Designing a minibinder against 3-hydroxyacyl-CoA dehydrogenase

The target was an Actinomycetes protein annotated as 3-hydroxyacyl-CoA dehydrogenase, possibly a single domain of it. Its site combined hydrophobic and charged residues on several strands with neighbouring loops and arginine-rich helices.

Target sequence: MTTTLNEYFAPQPTSAAELPDPVPLLRSLTQGALEVLAGVREVDQLARWFSEDAFRALVTRANLSARARSARNQAPTRPSFQILSIRESAPVDNVIEAVVVVAGPGRTRAVAIRLEGFDGRWRASSLAIL

Starting binder, 87 residues: MEIKKLDDGWYEVRFPVVLRSRKDPSKTKELTLVYRVPPNPEGSTASLKTVLGPDDDDDEDWADYEDLARDIPALMRRAVEAVRAAQ

This is the structural model for those sequences.
């Protein structure tokens, strides 16, 4: 059997049972992402918690939000919200999929987050604001 | 539900979901949940990558976000099964 070099250096799945409780991270990423979109948090502060693709998607979304605020002559404002609930599921051993329901001024929103466990830590492989 | 094969061989599976207003139950909002599924998926391997829908409904209070959160595992399984059936 021939093993390629890529298999030696591939990320190693880490079971959720061997990782910290994801709930504090889910709360922090929800707050951080909403603050980034509002323009009051630097996106690089979150970079280590995201996969490369998910981080690029967050940057793109933040840039669109900043352009929309500029077009409306709106300054960045710290978001006011309360987390109402977190619903999580574990579709496979190293994955948590969660929806965080938040209440802000004027509306309720949801943030869908997928966490993947690799190399002994959680990273968000996707974050979508509904 | 719509299934689309992408240029890289992955699949995109789209689920419409409907939210209802607490203020006026006859008022609704449709979102589209977009899943990415690898070719020949093994196990329950699908990822919610994005959500599409209107972004200008700021003064409405949508009741169904808790139900949506409950439904996510079933949608992931349905996305995987749909791709398996299409191959």
């Amino acid at each position: 059997m021939t093993t390629t070099l890529n298999e030696y250096f591939a990320p190693q799945p880490t079971s959720a049972a061997e990782l910290p409780d994801p709930v504090p991270l889910l709360r922090s990423l929800t707050q951080g992402a909403l603050e980034v979109l509002a323009g009051v948090r630097e996106v690089d502060q979150l970079a280590r918690w995201f996969s490369e693709d998910a981080f690029r998607a967050l940057v793109t979304r933040a840039n669109l939000s900043a352009r929309a605020r500029s077009a409306r002559n709106q300054a960045p404002t710290r978001p006011s919200f309360q987390i109402l609930s977190i619903r999580e599921s574990a579709p496979v051993d190293n994955v948590i999929e969660a929806v965080v329901v938040v209440a802000g001024p004027g509306r309720t929103r949801a943030v869908a987050i997928r966490l993947e466990g690799f190399d002994g830590r959680w990273r968000a492989s996707s974050l979508a604001i509904l | 539900m719509e299934i689309k094969k992408l240029d890289d061989g992955w699949y995109e599976v789209r689920f419409p979901v409907v939210l209802r207003s607490r203020k006026d139950p006859s008022k609704t909002k449709e979102l589209t949940l977009v899943y990415r599924v690898p070719p020949n998926p093994e196990g329950s391997t699908a990822s919610l990558k994005t959500v599409l829908g209107p972004d200008d409904d700021d003064d409405e209070d949508w009741a169904d976000y808790e139900d949506l959160a409950r439904d996510i595992p079933a949608l992931m399984r349905r996305a995987v099964e749909a791709v398996r059936a299409a191959q």

All structures and binding outcomes here were computed, and none was measured. Each step made substitutions in the current lead, the best binder so far, and they were carried forward only where stated.

1. Binder Pro73, a helix residue grazing target Ser89, was changed to Gln. Predicted direction for binding: none. Gln73 rested against target Arg87, apparently adding little, and the starting design remained the current lead.

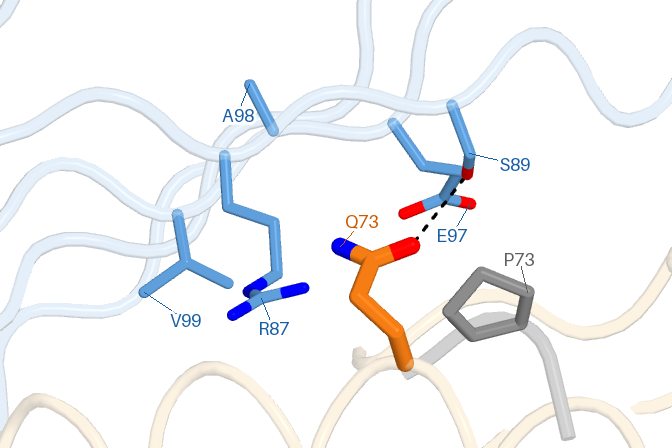
Pro73 to Gln near target Arg87 and Ser89, with the old side chain gray, the new one orange and target residues blue. Here and below, any dashes link polar atoms that lie close in one sampled model; the text follows the consensus of the predictions, so the two can differ.

2. Arg22 to Asn, Ser47 to Trp and Ile72 to Arg changed residues that respectively brushed target Thr108 and lay against target Arg114 and Val99. This variant was predicted to bind far worse. No reliable complex emerged, although a charge beside hydrophobic Val99 was a plausible cause.

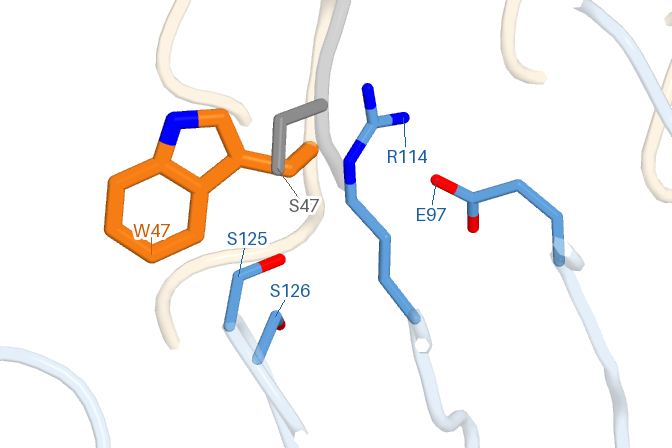
Ser47 to Trp near target Arg114 and Ser126.

3. Leu48 to Ile, Asp59 to Arg, Asp61 to Pro and Ala69 to Lys came together. Leu48 had a backbone hydrogen bond to target Ser126, the aspartates grazed target Gly106 and Thr108, and Ala69 met target Val99. The set strongly disfavored predicted binding. The binder could not be placed reliably; lysine may have been too large and polar for position 69.

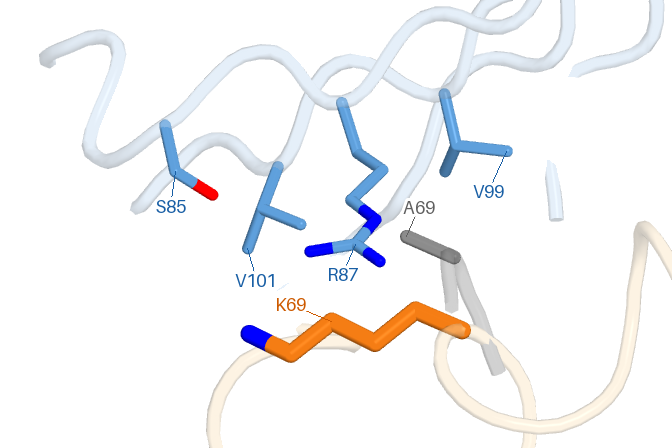
Ala69 to Lys, overlaid on the earlier pose, near target Val99 and Val101.

4. Tyr65 to Leu replaced a helix residue lying against target Thr108, Arg109 and Leu130. Predicted binding moved upward, making this the current lead. Leu65 kept the first two contacts and traded Leu130 for target Ala110, suggesting that a smaller hydrophobic side chain fitted the strand better.

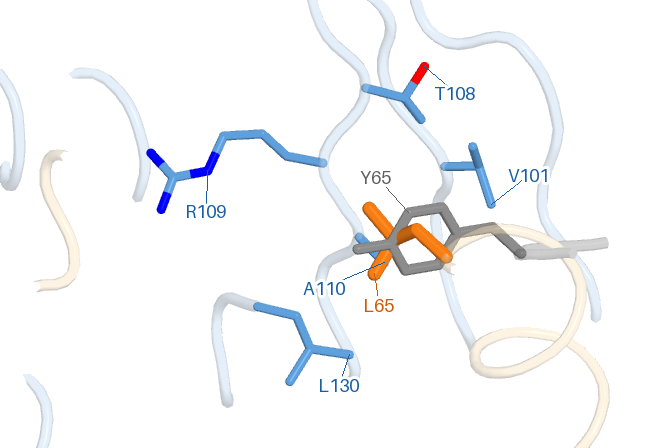
Tyr65 to Leu near target Thr108, Arg109, Ala110 and Leu130.

5. Leu48 to Met, Val51 to Phe, Leu68 to Lys and Ile72 to Leu altered residues touching target Ser126, Leu130 and Val99. The variant was expected to bind worse. The binder shifted and lost its Ser126 hydrogen bond. Leu72 reached target Ala112 and Leu130, but Phe51 and Lys68 found no lasting partners, so the losses probably outweighed the new packing.

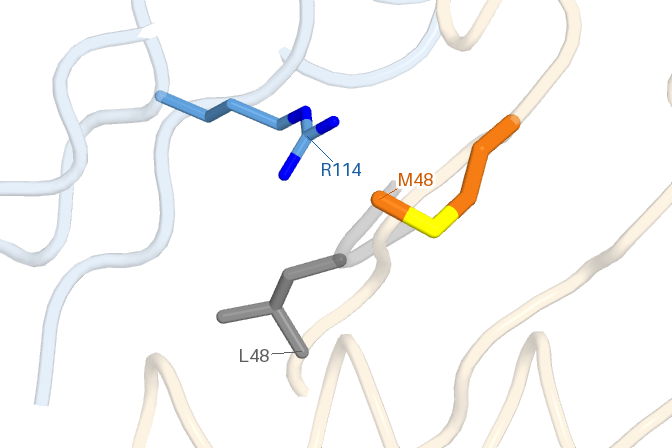
Leu48 to Met near target Arg114, with the old binder overlaid on the new pose.

6. This step combined Met1 to Glu, Ser47 to Arg, Glu60 to Asp and Pro73 to Phe. Met1 had no stable contact, and the others only skimmed target Arg114 and Ser126, Arg107, and Ser89, respectively. The set favored predicted binding and became the current lead. In a shifted pose, Phe73 lay across target Glu97, Ala98, Ala112, Ile113 and Arg114, while binder Arg47 and Arg77 formed salt bridges with target Asp53 and Glu97. Both broad ring packing and charge pairing may have helped.

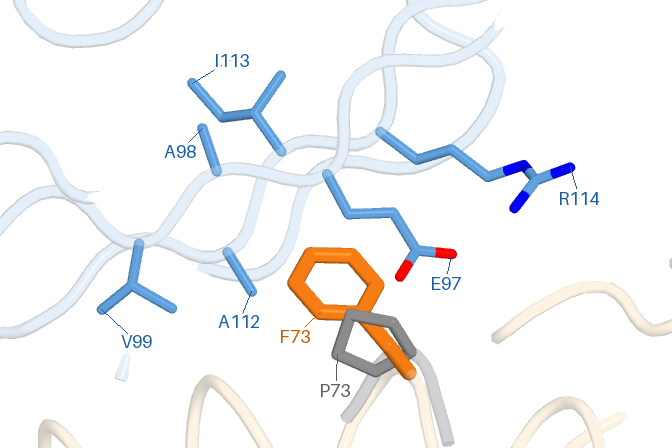
Pro73 to Phe near target Glu97, Ala112 and Arg114, with the old binder overlaid.

7. Asp59 to Glu, Phe73 to Pro and Met76 to Arg changed a residue grazing target Gly106, the newly packed ring, and a contact with target Arg114. Predicted direction: downward. Arg76 paired with target Glu97, but the binder moved and Pro73 only brushed target Ser89, so lost ring packing was a likely cost.

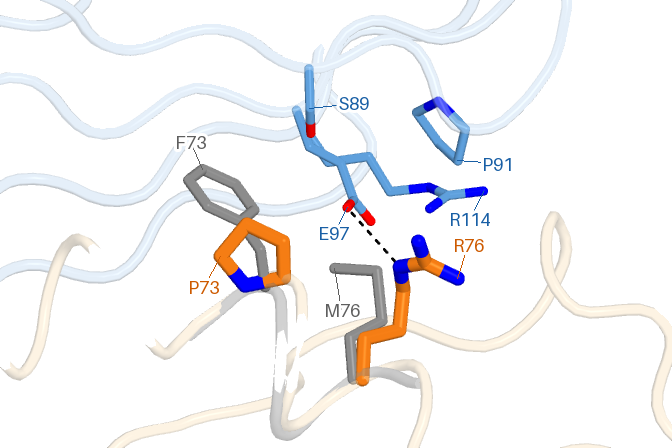
Phe73 to Pro and Met76 to Arg near target Ser89 and Glu97, with the old binder overlaid.

8. Arg47 to Ala, Leu65 to Asp, Glu66 to Ala and Met76 to Tyr replaced residues bridging to target Asp53 and Arg87 and packing against target Val101, Arg109, Arg114 and Leu130. Modelled binding was far worse. The pose changed, both salt bridges disappeared, and positions 65 and 66 disengaged. Aspartate probably suited the hydrophobic Leu130 surface poorly.

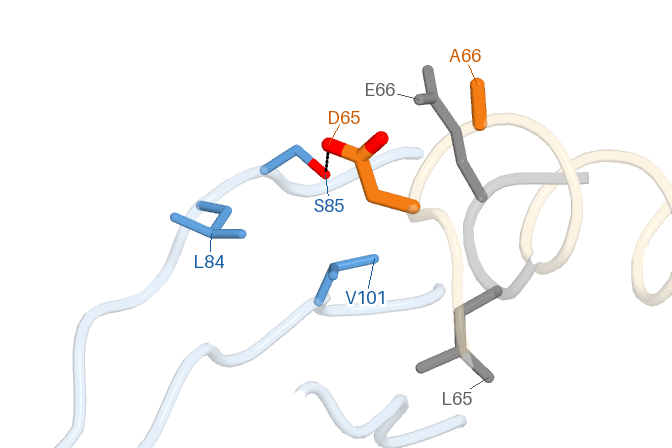
Leu65 to Asp and Glu66 to Ala near target Val101, with the old binder overlaid.

9. Lys4 to Arg, Ser44 to Asp and Asp59 to Glu changed one residue outside the interface and two loop residues grazing target Arg114 and Gly106. Together they favored predicted binding and were kept. Asp44 formed a salt bridge with Arg114, despite nearby target Glu97, and Glu59 leaned on target Arg107. Acidic loops plausibly complemented these arginines.

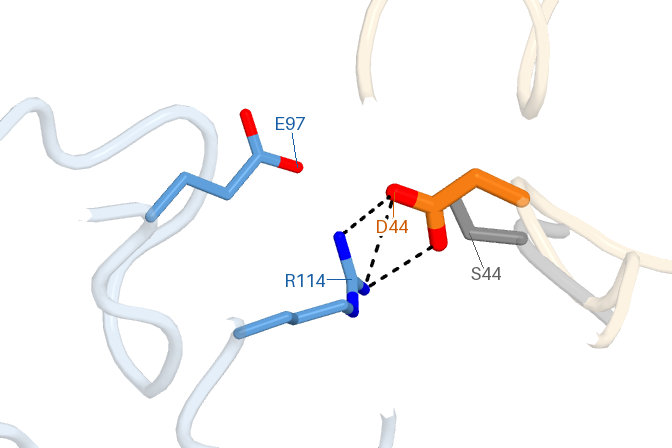
Ser44 to Asp near target Glu97 and Arg114.

10. Asp60 to Glu, at a light contact with target Arg107, accompanied Phe73 to Pro and Met76 to Arg, both at contacts with target Arg114. Predicted binding went sharply downward. The binder shifted and Pro73 had no lasting partner. Again, a bridge from Arg76 to target Glu97 seemed unable to replace the ring.

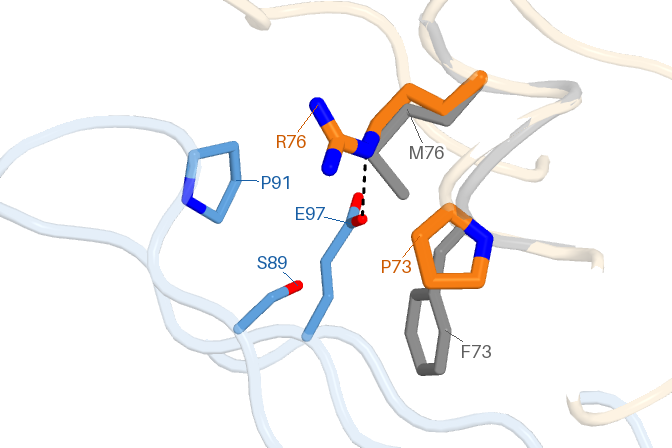
Phe73 to Pro and Met76 to Arg near target Pro91 and Glu97, with the old binder overlaid.

11. Thr50 to Ile and Leu52 to Pro changed residues without stable contacts, while Met76 to Arg changed one resting on target Arg114. This variant was predicted to bind better and became the current lead. Ile50 grazed target Leu130, and Arg76 sat near the like charge of Arg114, which hardly explained the gain. Proline may have shaped the adjoining loop, where binder Pro54 and Asp56 gained contacts with target Arg61 and Arg107.

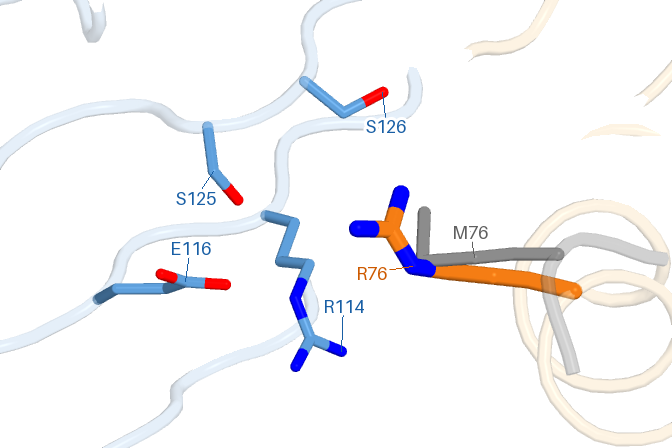
Met76 to Arg near target Arg114 and Glu116.

12. Lys23 to Ala, Asp60 to Glu and Arg77 to Thr replaced residues that respectively hydrogen-bonded to the backbone of target Gly106, brushed target Arg107 and bridged to target Glu97. Applied to the current lead, they disfavored predicted binding. Ala23 and Thr77 held neither partner, suggesting that one or both long, basic side chains had been useful.

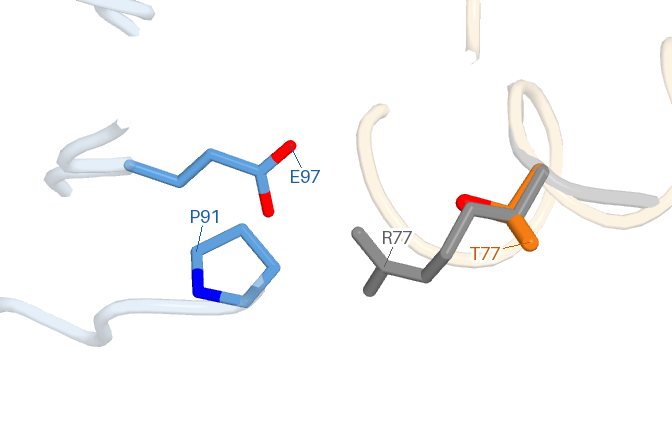
Arg77 to Thr near target Pro91 and Glu97.

13. Asp56 to Lys, Phe73 to Tyr and Arg77 to Ile came next. Asp56 had bridged to target Arg61 and Arg109 and hydrogen-bonded to target Ser65 and Arg107; the other two both touched target Glu97. Predicted direction: steeply downward. The binder moved, Lys56 and Ile77 disengaged, and Tyr73 lay on target Ser89. Charge reversal among arginines was a likely cost, and tyrosine's hydroxyl may have fitted poorly.

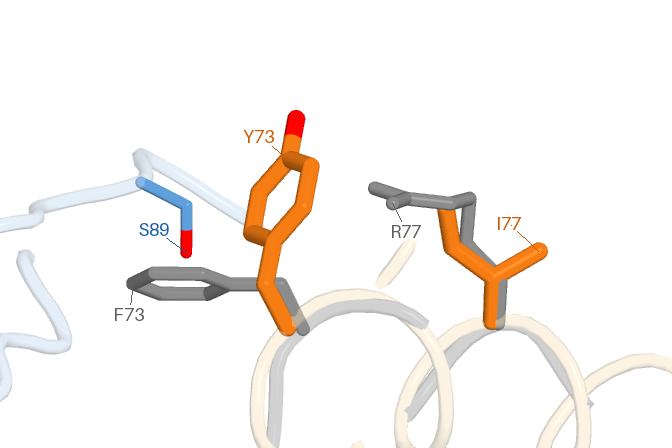
Phe73 to Tyr and Arg77 to Ile near target Ser89, with the old binder overlaid.

14. Asp56 to Trp, Asp57 to Glu and Phe73 to Asn altered that same polar network, a salt bridge to target Arg72, and the ring spanning the target's strands. Expected binding was far worse. Glu57 took over bonds to target Arg61 and Ser65, but Trp56 merely leaned on Arg61. Asn73 hydrogen-bonded to the backbone of target Ala98, probably a poor exchange for broad packing.

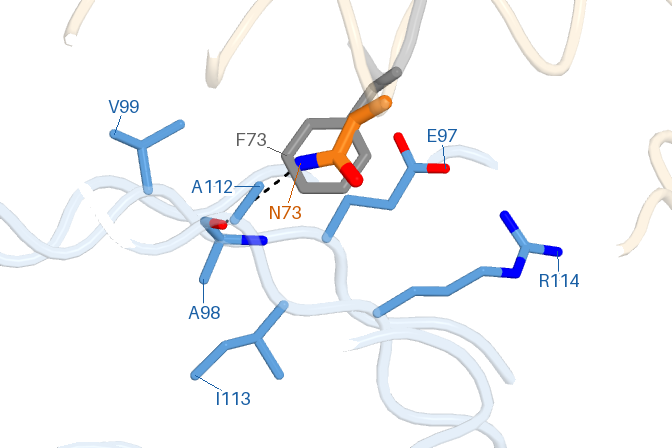
Phe73 to Asn near target Glu97, Ala98 and Ala112.

15. Glu59 to Tyr, Arg76 to Gln and Arg77 to Ala changed residues grazing target Gly106, neighbouring target Arg114 and bridging to target Glu97. They strongly disfavored computed binding. Tyr59 met target Arg107 and the crowding of positive charges eased, but losing the Glu97 bridge and binder Asp56's backbone bond to Arg107 may have mattered more.

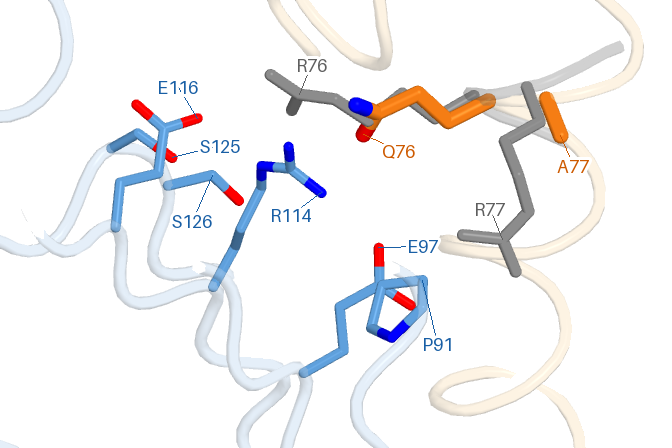
Arg76 to Gln and Arg77 to Ala near target Glu97 and Arg114.

16. Arg22 to Pro, Leu68 to Arg and Arg76 to Ile replaced residues brushing target Thr108, resting on target Leu130 and lying near target Arg114. Predicted binding fell sharply. With no dependable pose, the cause stayed uncertain; a charge against Leu130 or a distorted loop could have contributed.

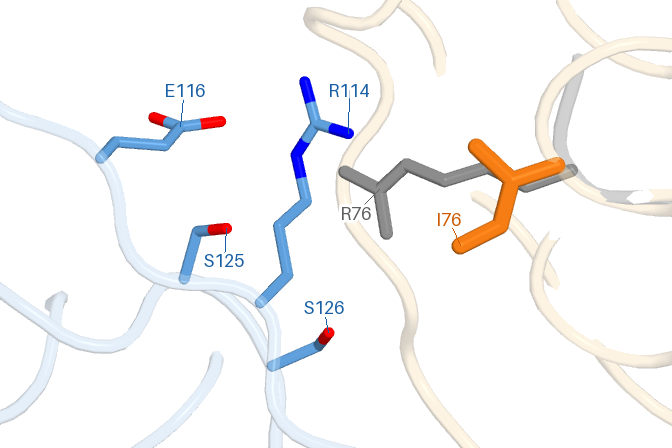
Arg76 to Ile near target Arg114 and Glu116.

17. Glu66 to Pro, Ala69 to Val and Ala86 to Arg all fell in the binder's helix. Glu66 had touched target Val101, Ala69 target Val99 and Ala112, and Ala86 nothing consistently. The variant was predicted to bind far worse. Contacts explained little: Pro66 kept its partner and Val69 added target Ala110 and Leu130, though Phe73 lost target Arg114. Proline may have strained the helix, or valine crowded the interface.

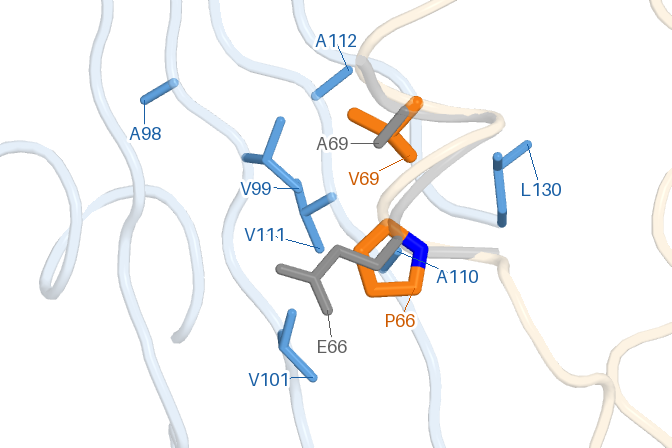
Ala69 to Val and Glu66 to Pro near target Val99, Val101 and Ala112.

18. Phe73 to Met alone replaced the ring covering target Glu97, Ala98 and Ala112 through Arg114. It strongly disfavored predicted binding. Met73 settled on target Glu88, Ala98 and Val99, and the shifted binder lost its bridge to target Asp53. This isolated substitution suggested that the ring's shape mattered beyond hydrophobicity.

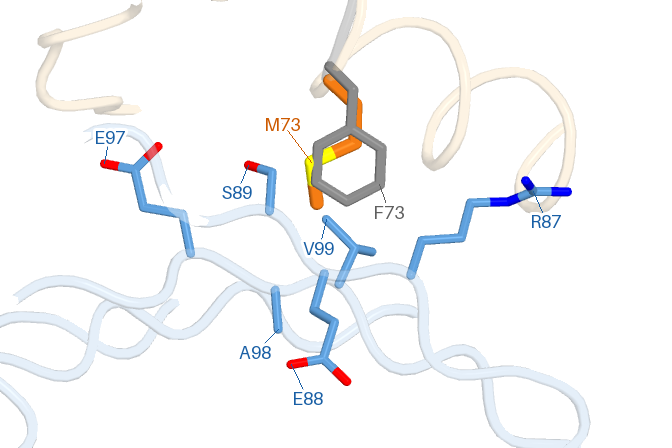
Phe73 to Met near target Glu88, Ala98 and Val99, with the old binder overlaid.

The best design came from step 11 and also carried the substitutions of steps 4, 6 and 9. It was predicted to bind far better than the start, with a confidently modelled interface.

Final sequence: EEIRKLDDGWYEVRFPVVLRSRKDPSKTKELTLVYRVPPNPEGDTARLKIVPGPDDDDEDDWADLEDLARDIFALRRRAVEAVRAAQ

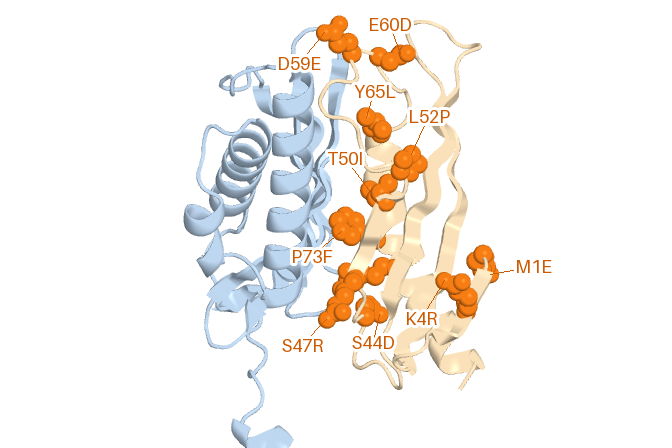
The final complex, with the target pale blue, the binder pale orange and side chains differing from the start as orange spheres.

The predictions favored a binder helix presenting a hydrophobic face to target Val99, Ala112 and Leu130, with aliphatic side chains at 65, 68 and 72, a small one at 69, and phenylalanine at 73. Around it they favored complementary charges: binder Arg47 for target Asp53, binder Arg77 for target Glu97, and an acidic loop, including Asp56 and Asp57, for target Arg61, Arg72, Arg107 and Arg109.

Only Leu65 and Phe73 were supported by single substitutions, so the other preferences were less certain. On that evidence, the predictions favored keeping charges off the hydrophobic face, avoiding proline within the helix, and leaving Asp56, Phe73 and Arg77 in place.